Tuning a nanobody against Lactococcus arsenate reductase

A tyrosine on one of the target's helices was the landmark of this site on Lactococcus arsenate reductase, a mostly helical patch where hydrophobic and acidic side chains lay close together. None of these nanobodies was made or assayed, so structures and outcomes alike were computed.

Target sequence: MIKVYFRGSCGSSRRAFSWFEKYNINVQKYQISKMTRSDLVKLLQLSDEGWKDIIKRPGKSSSEVRDAITYMELLSFNEALDFVLSHPYVLQTPIIIDGNNYLIGYNEDEIRKFLPKEYRRHRLLSE

Starting nanobody: EVQLQASGGGLVQAGGSLRLSCAASRSISSIFAMGWYRQAPGKQRELVASITNSGITFYPDSVKGRFAISRDNAENTVYLQMNSLKPEDTAVYYCNTRFSSGRQFWGQGTQVTVSS

Folding the sequences together gives this model.
Amino acid sequence: MIKVYFRGSCGSSRRAFSWFEKYNINVQKYQISKMTRSDLVKLLQLSDEGWKDIIKRPGKSSSEVRDAITYMELLSFNEALDFVLSHPYVLQTPIIIDGNNYLIGYNEDEIRKFLPKEYRRHRLLSE
Amino acid sequence: EVQLQASGGGLVQAGGSLRLSCAASRSISSIFAMGWYRQAPGKQRELVASITNSGITFYPDSVKGRFAISRDNAENTVYLQMNSLKPEDTAVYYCNTRFSSGRQFWGQGTQVTVSS
Repeated sequence: MIKVYFRGSCGSSRRAFSWFEKYNINVQKYQISKMTRSDLVKLLQLSDEGWKDIIKRPGKSSSEVRDAITYMELLSFNEALDFVLSHPYVLQTPIIIDGNNYLIGYNEDEIRKFLPKEYRRHRLLSE
Repeated sequence: EVQLQASGGGLVQAGGSLRLSCAASRSISSIFAMGWYRQAPGKQRELVASITNSGITFYPDSVKGRFAISRDNAENTVYLQMNSLKPEDTAVYYCNTRFSSGRQFWGQGTQVTVSS
């Protein structure tokens, strides 16, 4: 079952939900504040660049978010996990997880990896 | 360089409260983060509270809701209010400063002992 962690104020989250609805794909929706330790560890294990892939970009963030990211980067692994779970505003949204597949943010091409084979075949025939 | 003077430790019964103080030798407004760590015999030193110069606080689950860190820039002092103390809170408590570069400075410890 596909999980989508989202933020209501996030345009990319809304675009991801619209895409899943368009292809009639059911997803489990969770506010980003409901991020679990186990899912966060899984994301870090799957990511190529670790935290860099998962947290917000400092240059496009408020001073509070920038300071939080700076502090997080000074912590040990377990401390950083606990810090992020108590400060979920540092995380990018949406975060999409299905088994060993994940996507951070919305990307029209990359999100297609969540299509079942029958939906891909159906889309090609209908175009 | 920052010199740190920690005080306020002592013996208290379970359920009691203590307030630790950490006075810094220079203005704490220029220090990125200050915190409290503790170390019990045979255990690794662990972070129990921190506060950034912008006011972001952090507590691990073991003390969340019971401990509160605060700072007084005018007095160059950081406080740790410890409430609802448990015997497992028994440790030497150290205050710490951290610069954005990652460089750290430590105070001498103050013993906190919580009797059952």

Numbering runs sequentially along each chain and follows no antibody scheme. At the start, the target's Tyr71 was surrounded by the binder's Phe32 and Ala33 from CDR1 and Ser50 and Thr52 from CDR2. The rest of CDR2 reached target residues including Asp67, Phe83 and His87, while CDR3 met the target's Leu74 and framework Leu47 rested against its Glu79. Each design put one mutation into the incumbent, meaning the best binder up to that point.

Design 1. Ser100 to Trp changed a CDR3 residue that only grazed the target's Thr70 and Leu74. With this mutation, the predicted verdict was a severe impairment of binding. The variant could not be placed reliably on the target, so there were no new contacts to read. An indole may have been too bulky, or the loop may have depended on the serine itself.

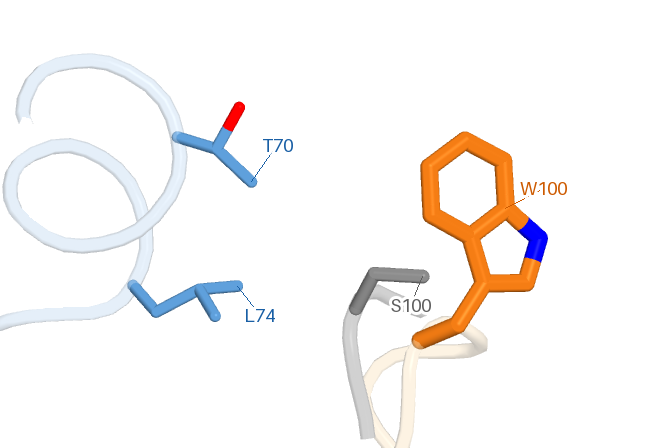
Ser100 to Trp laid onto the incumbent's pose, with the old side chain in gray, the new one in orange and the target's Thr70 and Leu74 in blue. Dashes in these pictures mark polar contacts in a single prediction; a bond that most other predictions lack is treated as absent in the text.

Design 2. Ile56 to Ser replaced a CDR2 side chain nestled against the target's Glu64, Asp67, Ala68, Phe83 and His87. Assessed against the target, the variant showed a large loss in computed affinity. No dependable binding geometry emerged. A small polar serine probably could not cover the nonpolar surface of Ala68 and Phe83 as isoleucine had.

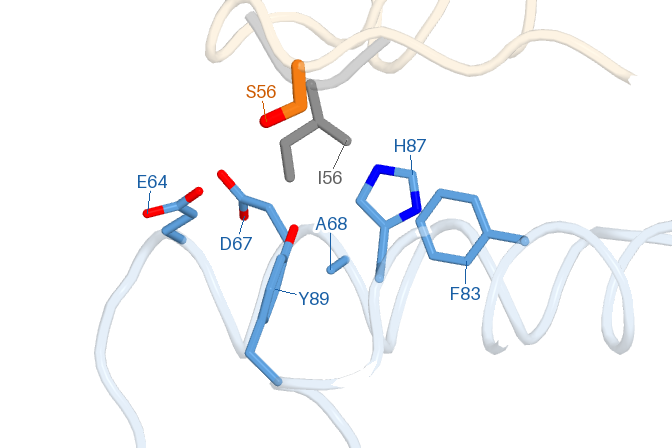
Ile56 to Ser laid onto the incumbent's pose, among the target's Glu64, Asp67, Ala68, Phe83, His87 and Tyr89.

Design 3. Asn53 to Leu altered a CDR2 residue in faint contact with the target's Asp67. The binder bearing it was predicted to stick far worse than the incumbent, and its position on the target was left uncertain. So slight a contact hardly explained this, although leucine would be a poor neighbor for a carboxylate, and asparagine often supports tight turns.

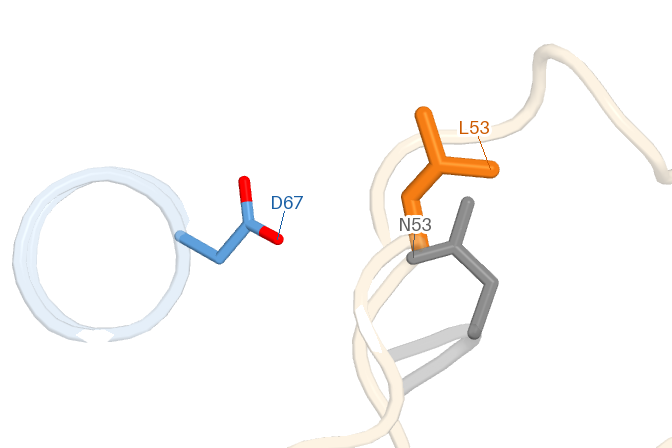
Asn53 to Leu beside the target's Asp67.

Design 4. Ser100 to Ala removed the hydroxyl from the CDR3 serine that brushed the target's Thr70 and Leu74. The model returned greatly impaired binding, with no trustworthy arrangement of the complex. Since alanine and tryptophan both failed here, bulk alone was an unlikely cause. The hydroxyl may have helped hold CDR3 in shape.

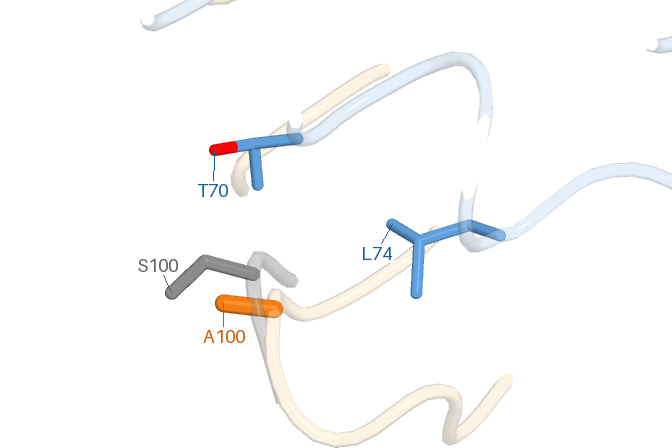
Ser100 to Ala near the target's Thr70 and Leu74.

Design 5. Thr52 to Val exchanged a hydroxyl for a methyl group where CDR2 leaned on the target's Tyr71. This led to a gain in predicted affinity, and the variant became the incumbent. Valine lay against the same tyrosine. It has nearly the shape of threonine, so the benefit probably came from offering the ring a fully nonpolar surface in the same space.

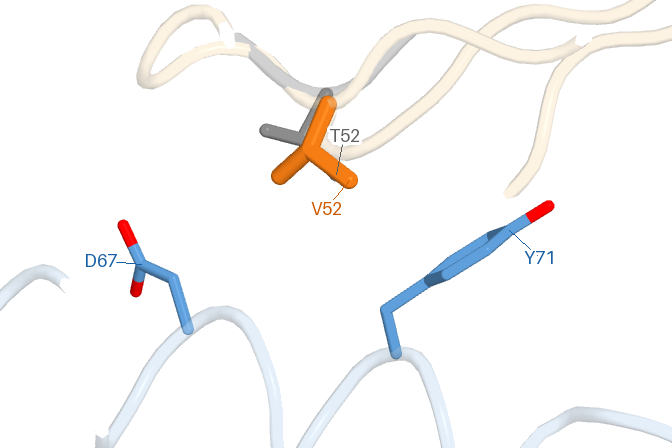
Thr52 to Val with the target's Asp67 and Tyr71.

Design 6. Ala33 to Phe, made on the Val52 background, enlarged a CDR1 residue that sat against the target's Tyr71. Once it was introduced, the forecast for binding was far poorer. No convincing complex was found, probably because a phenyl ring needed room that the tyrosine already occupied.

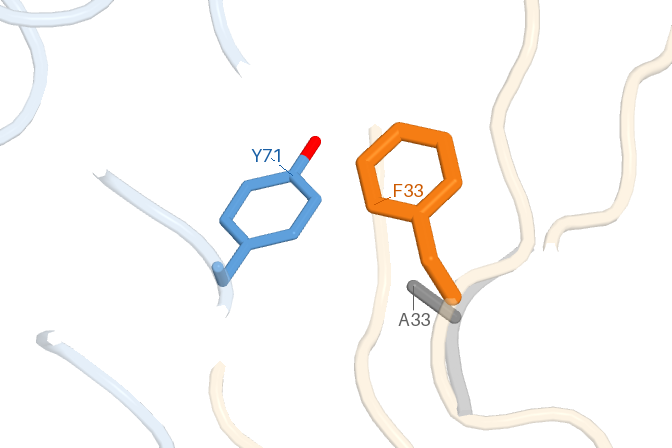
Ala33 to Phe laid onto the incumbent's pose, next to the target's Tyr71.

Design 7. Phe99 to Leu changed a CDR3 residue that scarcely reached the target's Leu74. Set against the target, this variant suffered a large drop in modelled affinity and had no well-defined placement. The interface contacts did not account for that. The ring may instead have braced the loop within the nanobody.

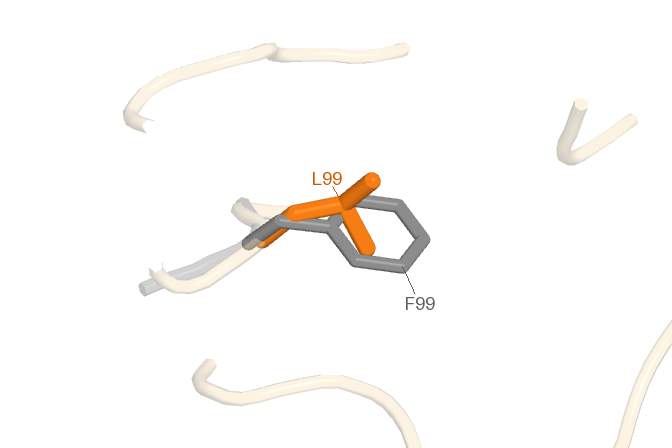
Phe99 to Leu, with no target residue near enough to be drawn.

Design 8. Arg98 to Lys replaced a CDR3 residue that hydrogen-bonded to the backbone of the target's Leu74. The binder carrying lysine was expected to hold the target better than the incumbent, and it took over, with Val52 retained. Lys98 gave up the hydrogen bond and rested against Leu74. Its slimmer side chain may have fitted this hydrophobic spot more easily than a broad guanidinium group, while keeping the positive charge.

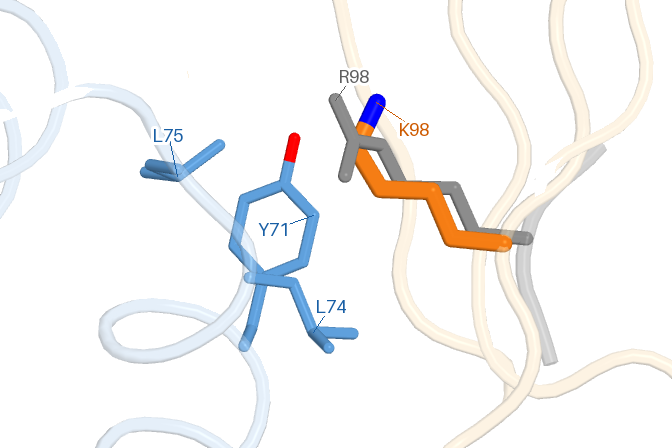
Arg98 to Lys with the target's Tyr71, Leu74 and Leu75.

Design 9. Phe58 to Trp enlarged a CDR2 ring that by then lay across the target's Asp82, Phe83, Ser86 and His87. The calculation indicated weaker binding. Tryptophan still packed against Asp82, Phe83 and His87 and even formed a hydrogen bond to Ser86, so the contacts offered no clear explanation. Phenylalanine may simply have matched the contour better.

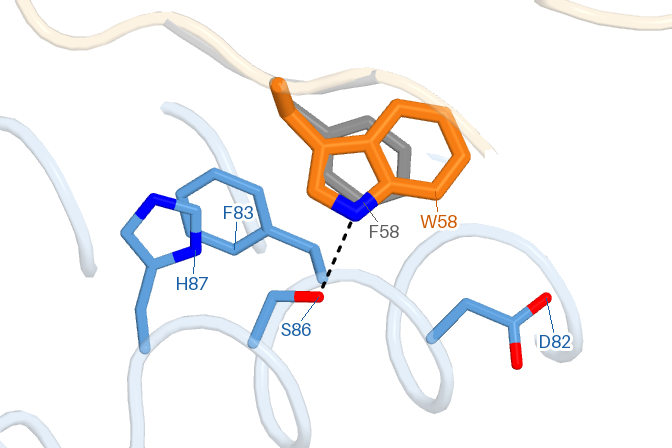
Phe58 to Trp with the target's Asp82, Phe83, Ser86 and His87.

Design 10. Ser54 to Thr added a methyl group to the CDR2 residue that touched and hydrogen-bonded to the target's Asp67. Predicted affinity fell steeply, and no reliable bound structure was obtained. Threonine kept a hydroxyl, but its branch may have crowded the turn or steered that hydroxyl away from the carboxylate.

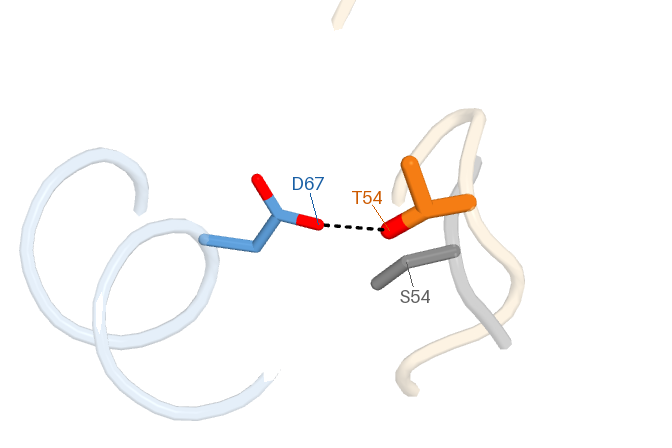
Ser54 to Thr beside the target's Asp67.

Design 11. Ser50 to Phe replaced a CDR2 serine that both pressed against the target's Tyr71 and hydrogen-bonded to it. With phenylalanine there, the computed verdict was much weaker binding. The nanobody had no credible position on the target. The mutation probably removed the tyrosine's polar partner and obstructed its space at the same time.

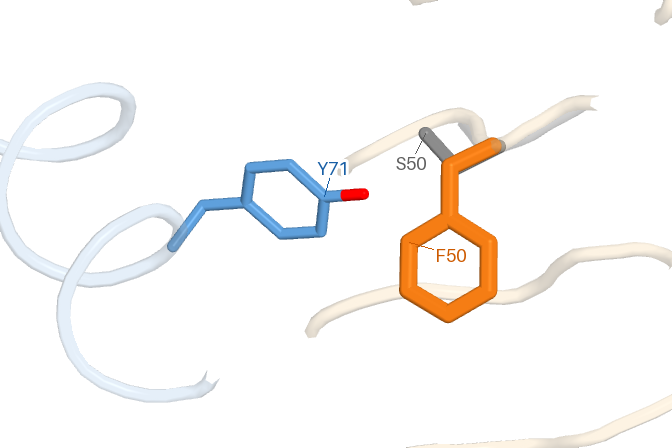
Ser50 to Phe next to the target's Tyr71.

Design 12. Thr57 to Leu changed a CDR2 residue whose backbone hydrogen-bonded to the target's His87. Evaluated against the target, the variant gained predicted affinity, so Leu57 joined Val52 and Lys98 in the incumbent. The backbone bond persisted and leucine made no new contact, which left the gain unexplained. An indirect effect on the conformation of CDR2 was one possibility.

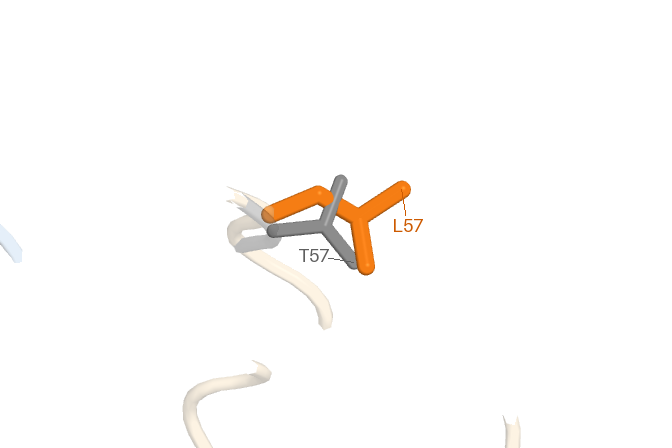
Thr57 to Leu, with no target residue close enough to be shown.

Design 13. Gly102 to Arg put a long side chain at a CDR3 position that just skimmed the target's Leu74. This binder was predicted to stick about as well as the incumbent, and the mutation was not kept. Arginine lay against Leu74 and hydrogen-bonded to the backbone of the target's Glu73. The cost of ordering and desolvating it may have cancelled the value of those contacts.

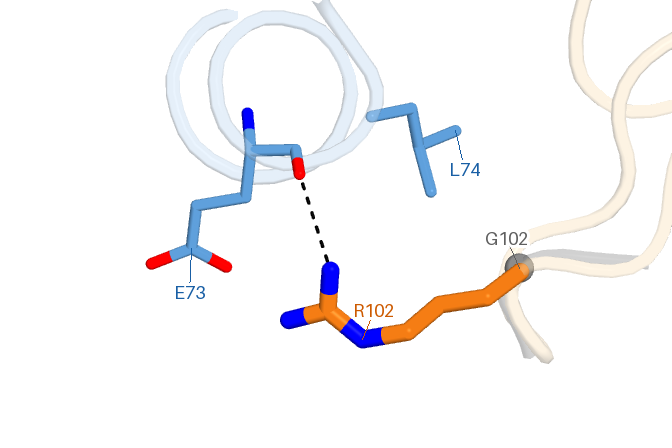
Gly102 to Arg with the target's Glu73 and Leu74.

Design 14. Ala33 to Val made a modest enlargement of the CDR1 residue touching the target's Tyr71. The model reported badly impaired binding. Valine still met the tyrosine, but the binder's Ser50 no longer packed against that ring, and its Phe58 lost contact with the target's Ser86 and His87. Together with phenylalanine at position 33, this suggested a space so tight that extra bulk shifted the wider interface.

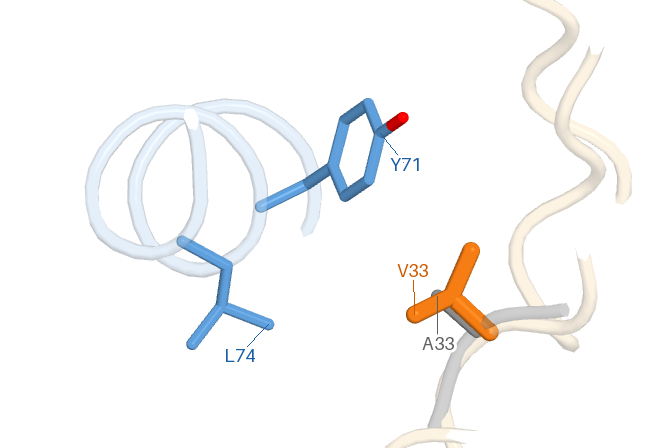
Ala33 to Val with the target's Tyr71 and Leu74.

Design 15. Ile56 to Leu moved the branch point of the CDR2 side chain lying among the target's Glu64, Asp67, Ala68, Phe83 and His87. The result was a loss of predicted affinity. Leucine reached only Ala68 and Phe83, while the binder's Phe32 and Phe58 parted from the target's Asp67 and Ser86, respectively. Serine had hinted that this position needed a hydrophobic group, and leucine implied that its shape mattered too.

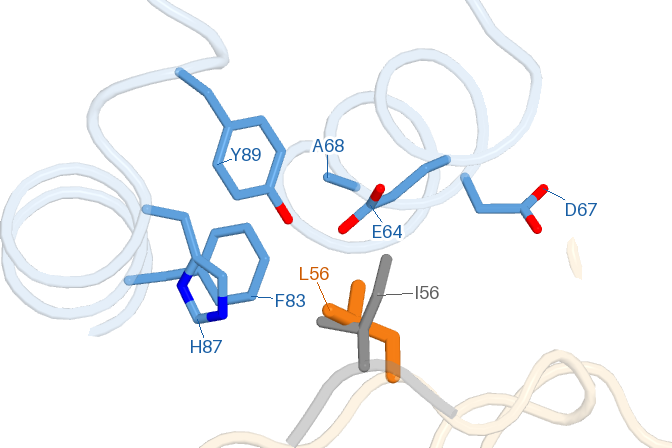
Ile56 to Leu among the target's Glu64, Asp67, Ala68, Phe83, His87 and Tyr89.

Design 16. Phe58 to Asn put a small amide in place of the CDR2 ring covering the target's Asp82, Phe83, Ser86 and His87. With this change, binding was expected to weaken. Asparagine kept only Phe83 and His87, and the binder's Ile56 lost touch with His87. As tryptophan had also fared worse, this surface seemed to prefer a ring of phenylalanine's size.

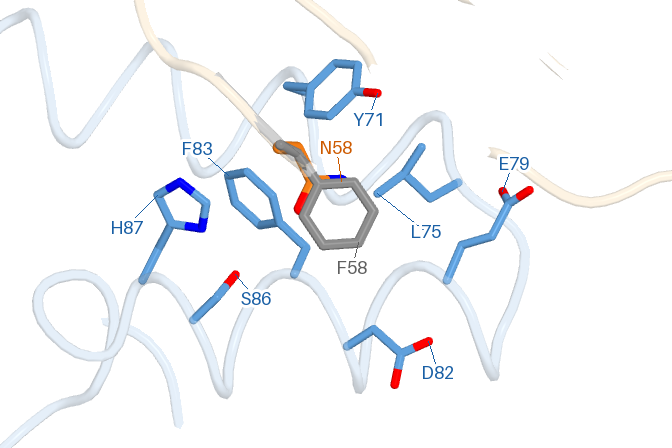
Phe58 to Asn with surrounding target residues, including Asp82, Phe83, Ser86 and His87.

Design 17. Lys98 to Arg restored the original CDR3 residue where lysine lay against the target's Leu74. Judged against the target, the revertant lost computed affinity. The hydrogen bond to the Leu74 backbone returned in place of the packing, and the binder's Phe58 slipped off the target's Ser86. The preference for lysine thus held with Leu57 present, suggesting that fit mattered more here than that bond.

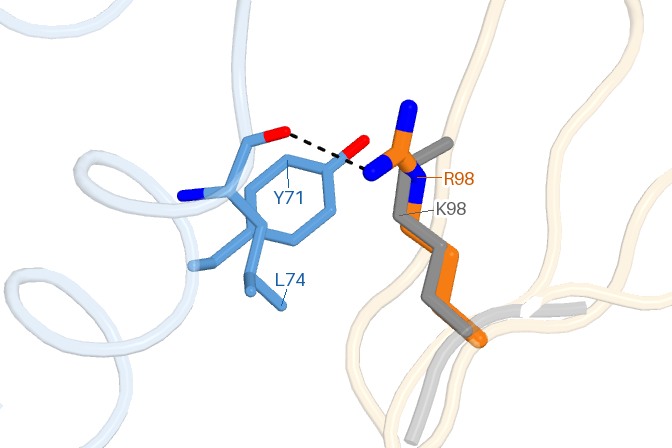
Lys98 to Arg with the target's Tyr71 and Leu74.

Design 18. Phe99 to Ile placed a branched aliphatic residue at the CDR3 position in glancing contact with the target's Leu74. The binder bearing it was predicted to hold on less well than the incumbent. Isoleucine made the same marginal contact, so the interface gave no reason. Both aliphatic replacements had lost ground, which fitted a structural role for the aromatic ring.

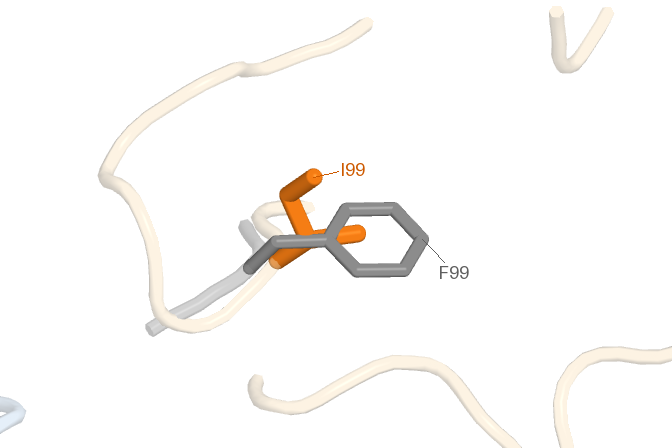
Phe99 to Ile, with no target residue within drawing range.

The best binder overall was design 12, which combined Thr52 to Val, Thr57 to Leu and Arg98 to Lys. Its predicted binding was far better than that of the starting nanobody, and its interface was modelled with confidence.

Final nanobody: EVQLQASGGGLVQAGGSLRLSCAASRSISSIFAMGWYRQAPGKQRELVASIVNSGILFYPDSVKGRFAISRDNAENTVYLQMNSLKPEDTAVYYCNTKFSSGRQFWGQGTQVTVSS

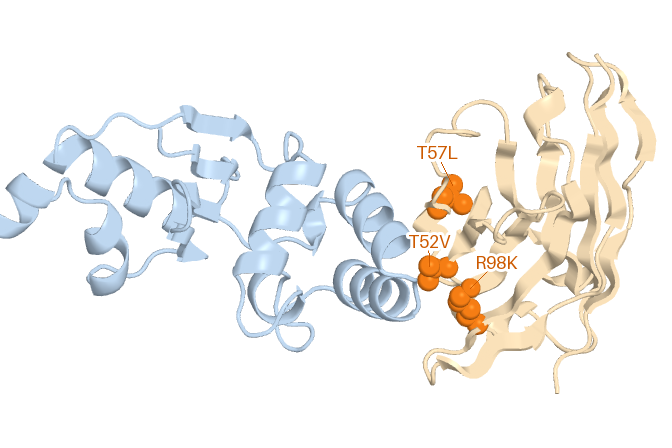
The whole final complex, with the target in pale blue, the binder in pale orange and the side chains that differ from the start as orange spheres.

The predictions favored a close fit around the target's Tyr71: a tiny Ala33, a small hydrogen-bonding Ser50 and a nonpolar Val52 on the binder. Toward the target's Phe83 and His87, they preferred the branched hydrophobic Ile56 and the medium-sized ring of Phe58, with Leu57 keeping a backbone hydrogen bond to His87. Near the target's Asp67 they favored polar Asn53 and Ser54, and against its Leu74 they favored Lys98 over arginine. The binder's Phe32 and Leu47 also lined the interface but were never varied.

The changes to avoid, by these predictions, were added bulk at binder positions 33, 50 and 54, a different size or shape at 56 and 58, and replacement of Asn53, Phe99 or Ser100 merely because they made little contact. New hydrogen bonds from positions 58, 98 and 102 brought no predicted gain, and where side chains met the target, the favored mutations were small refinements of nonpolar fit.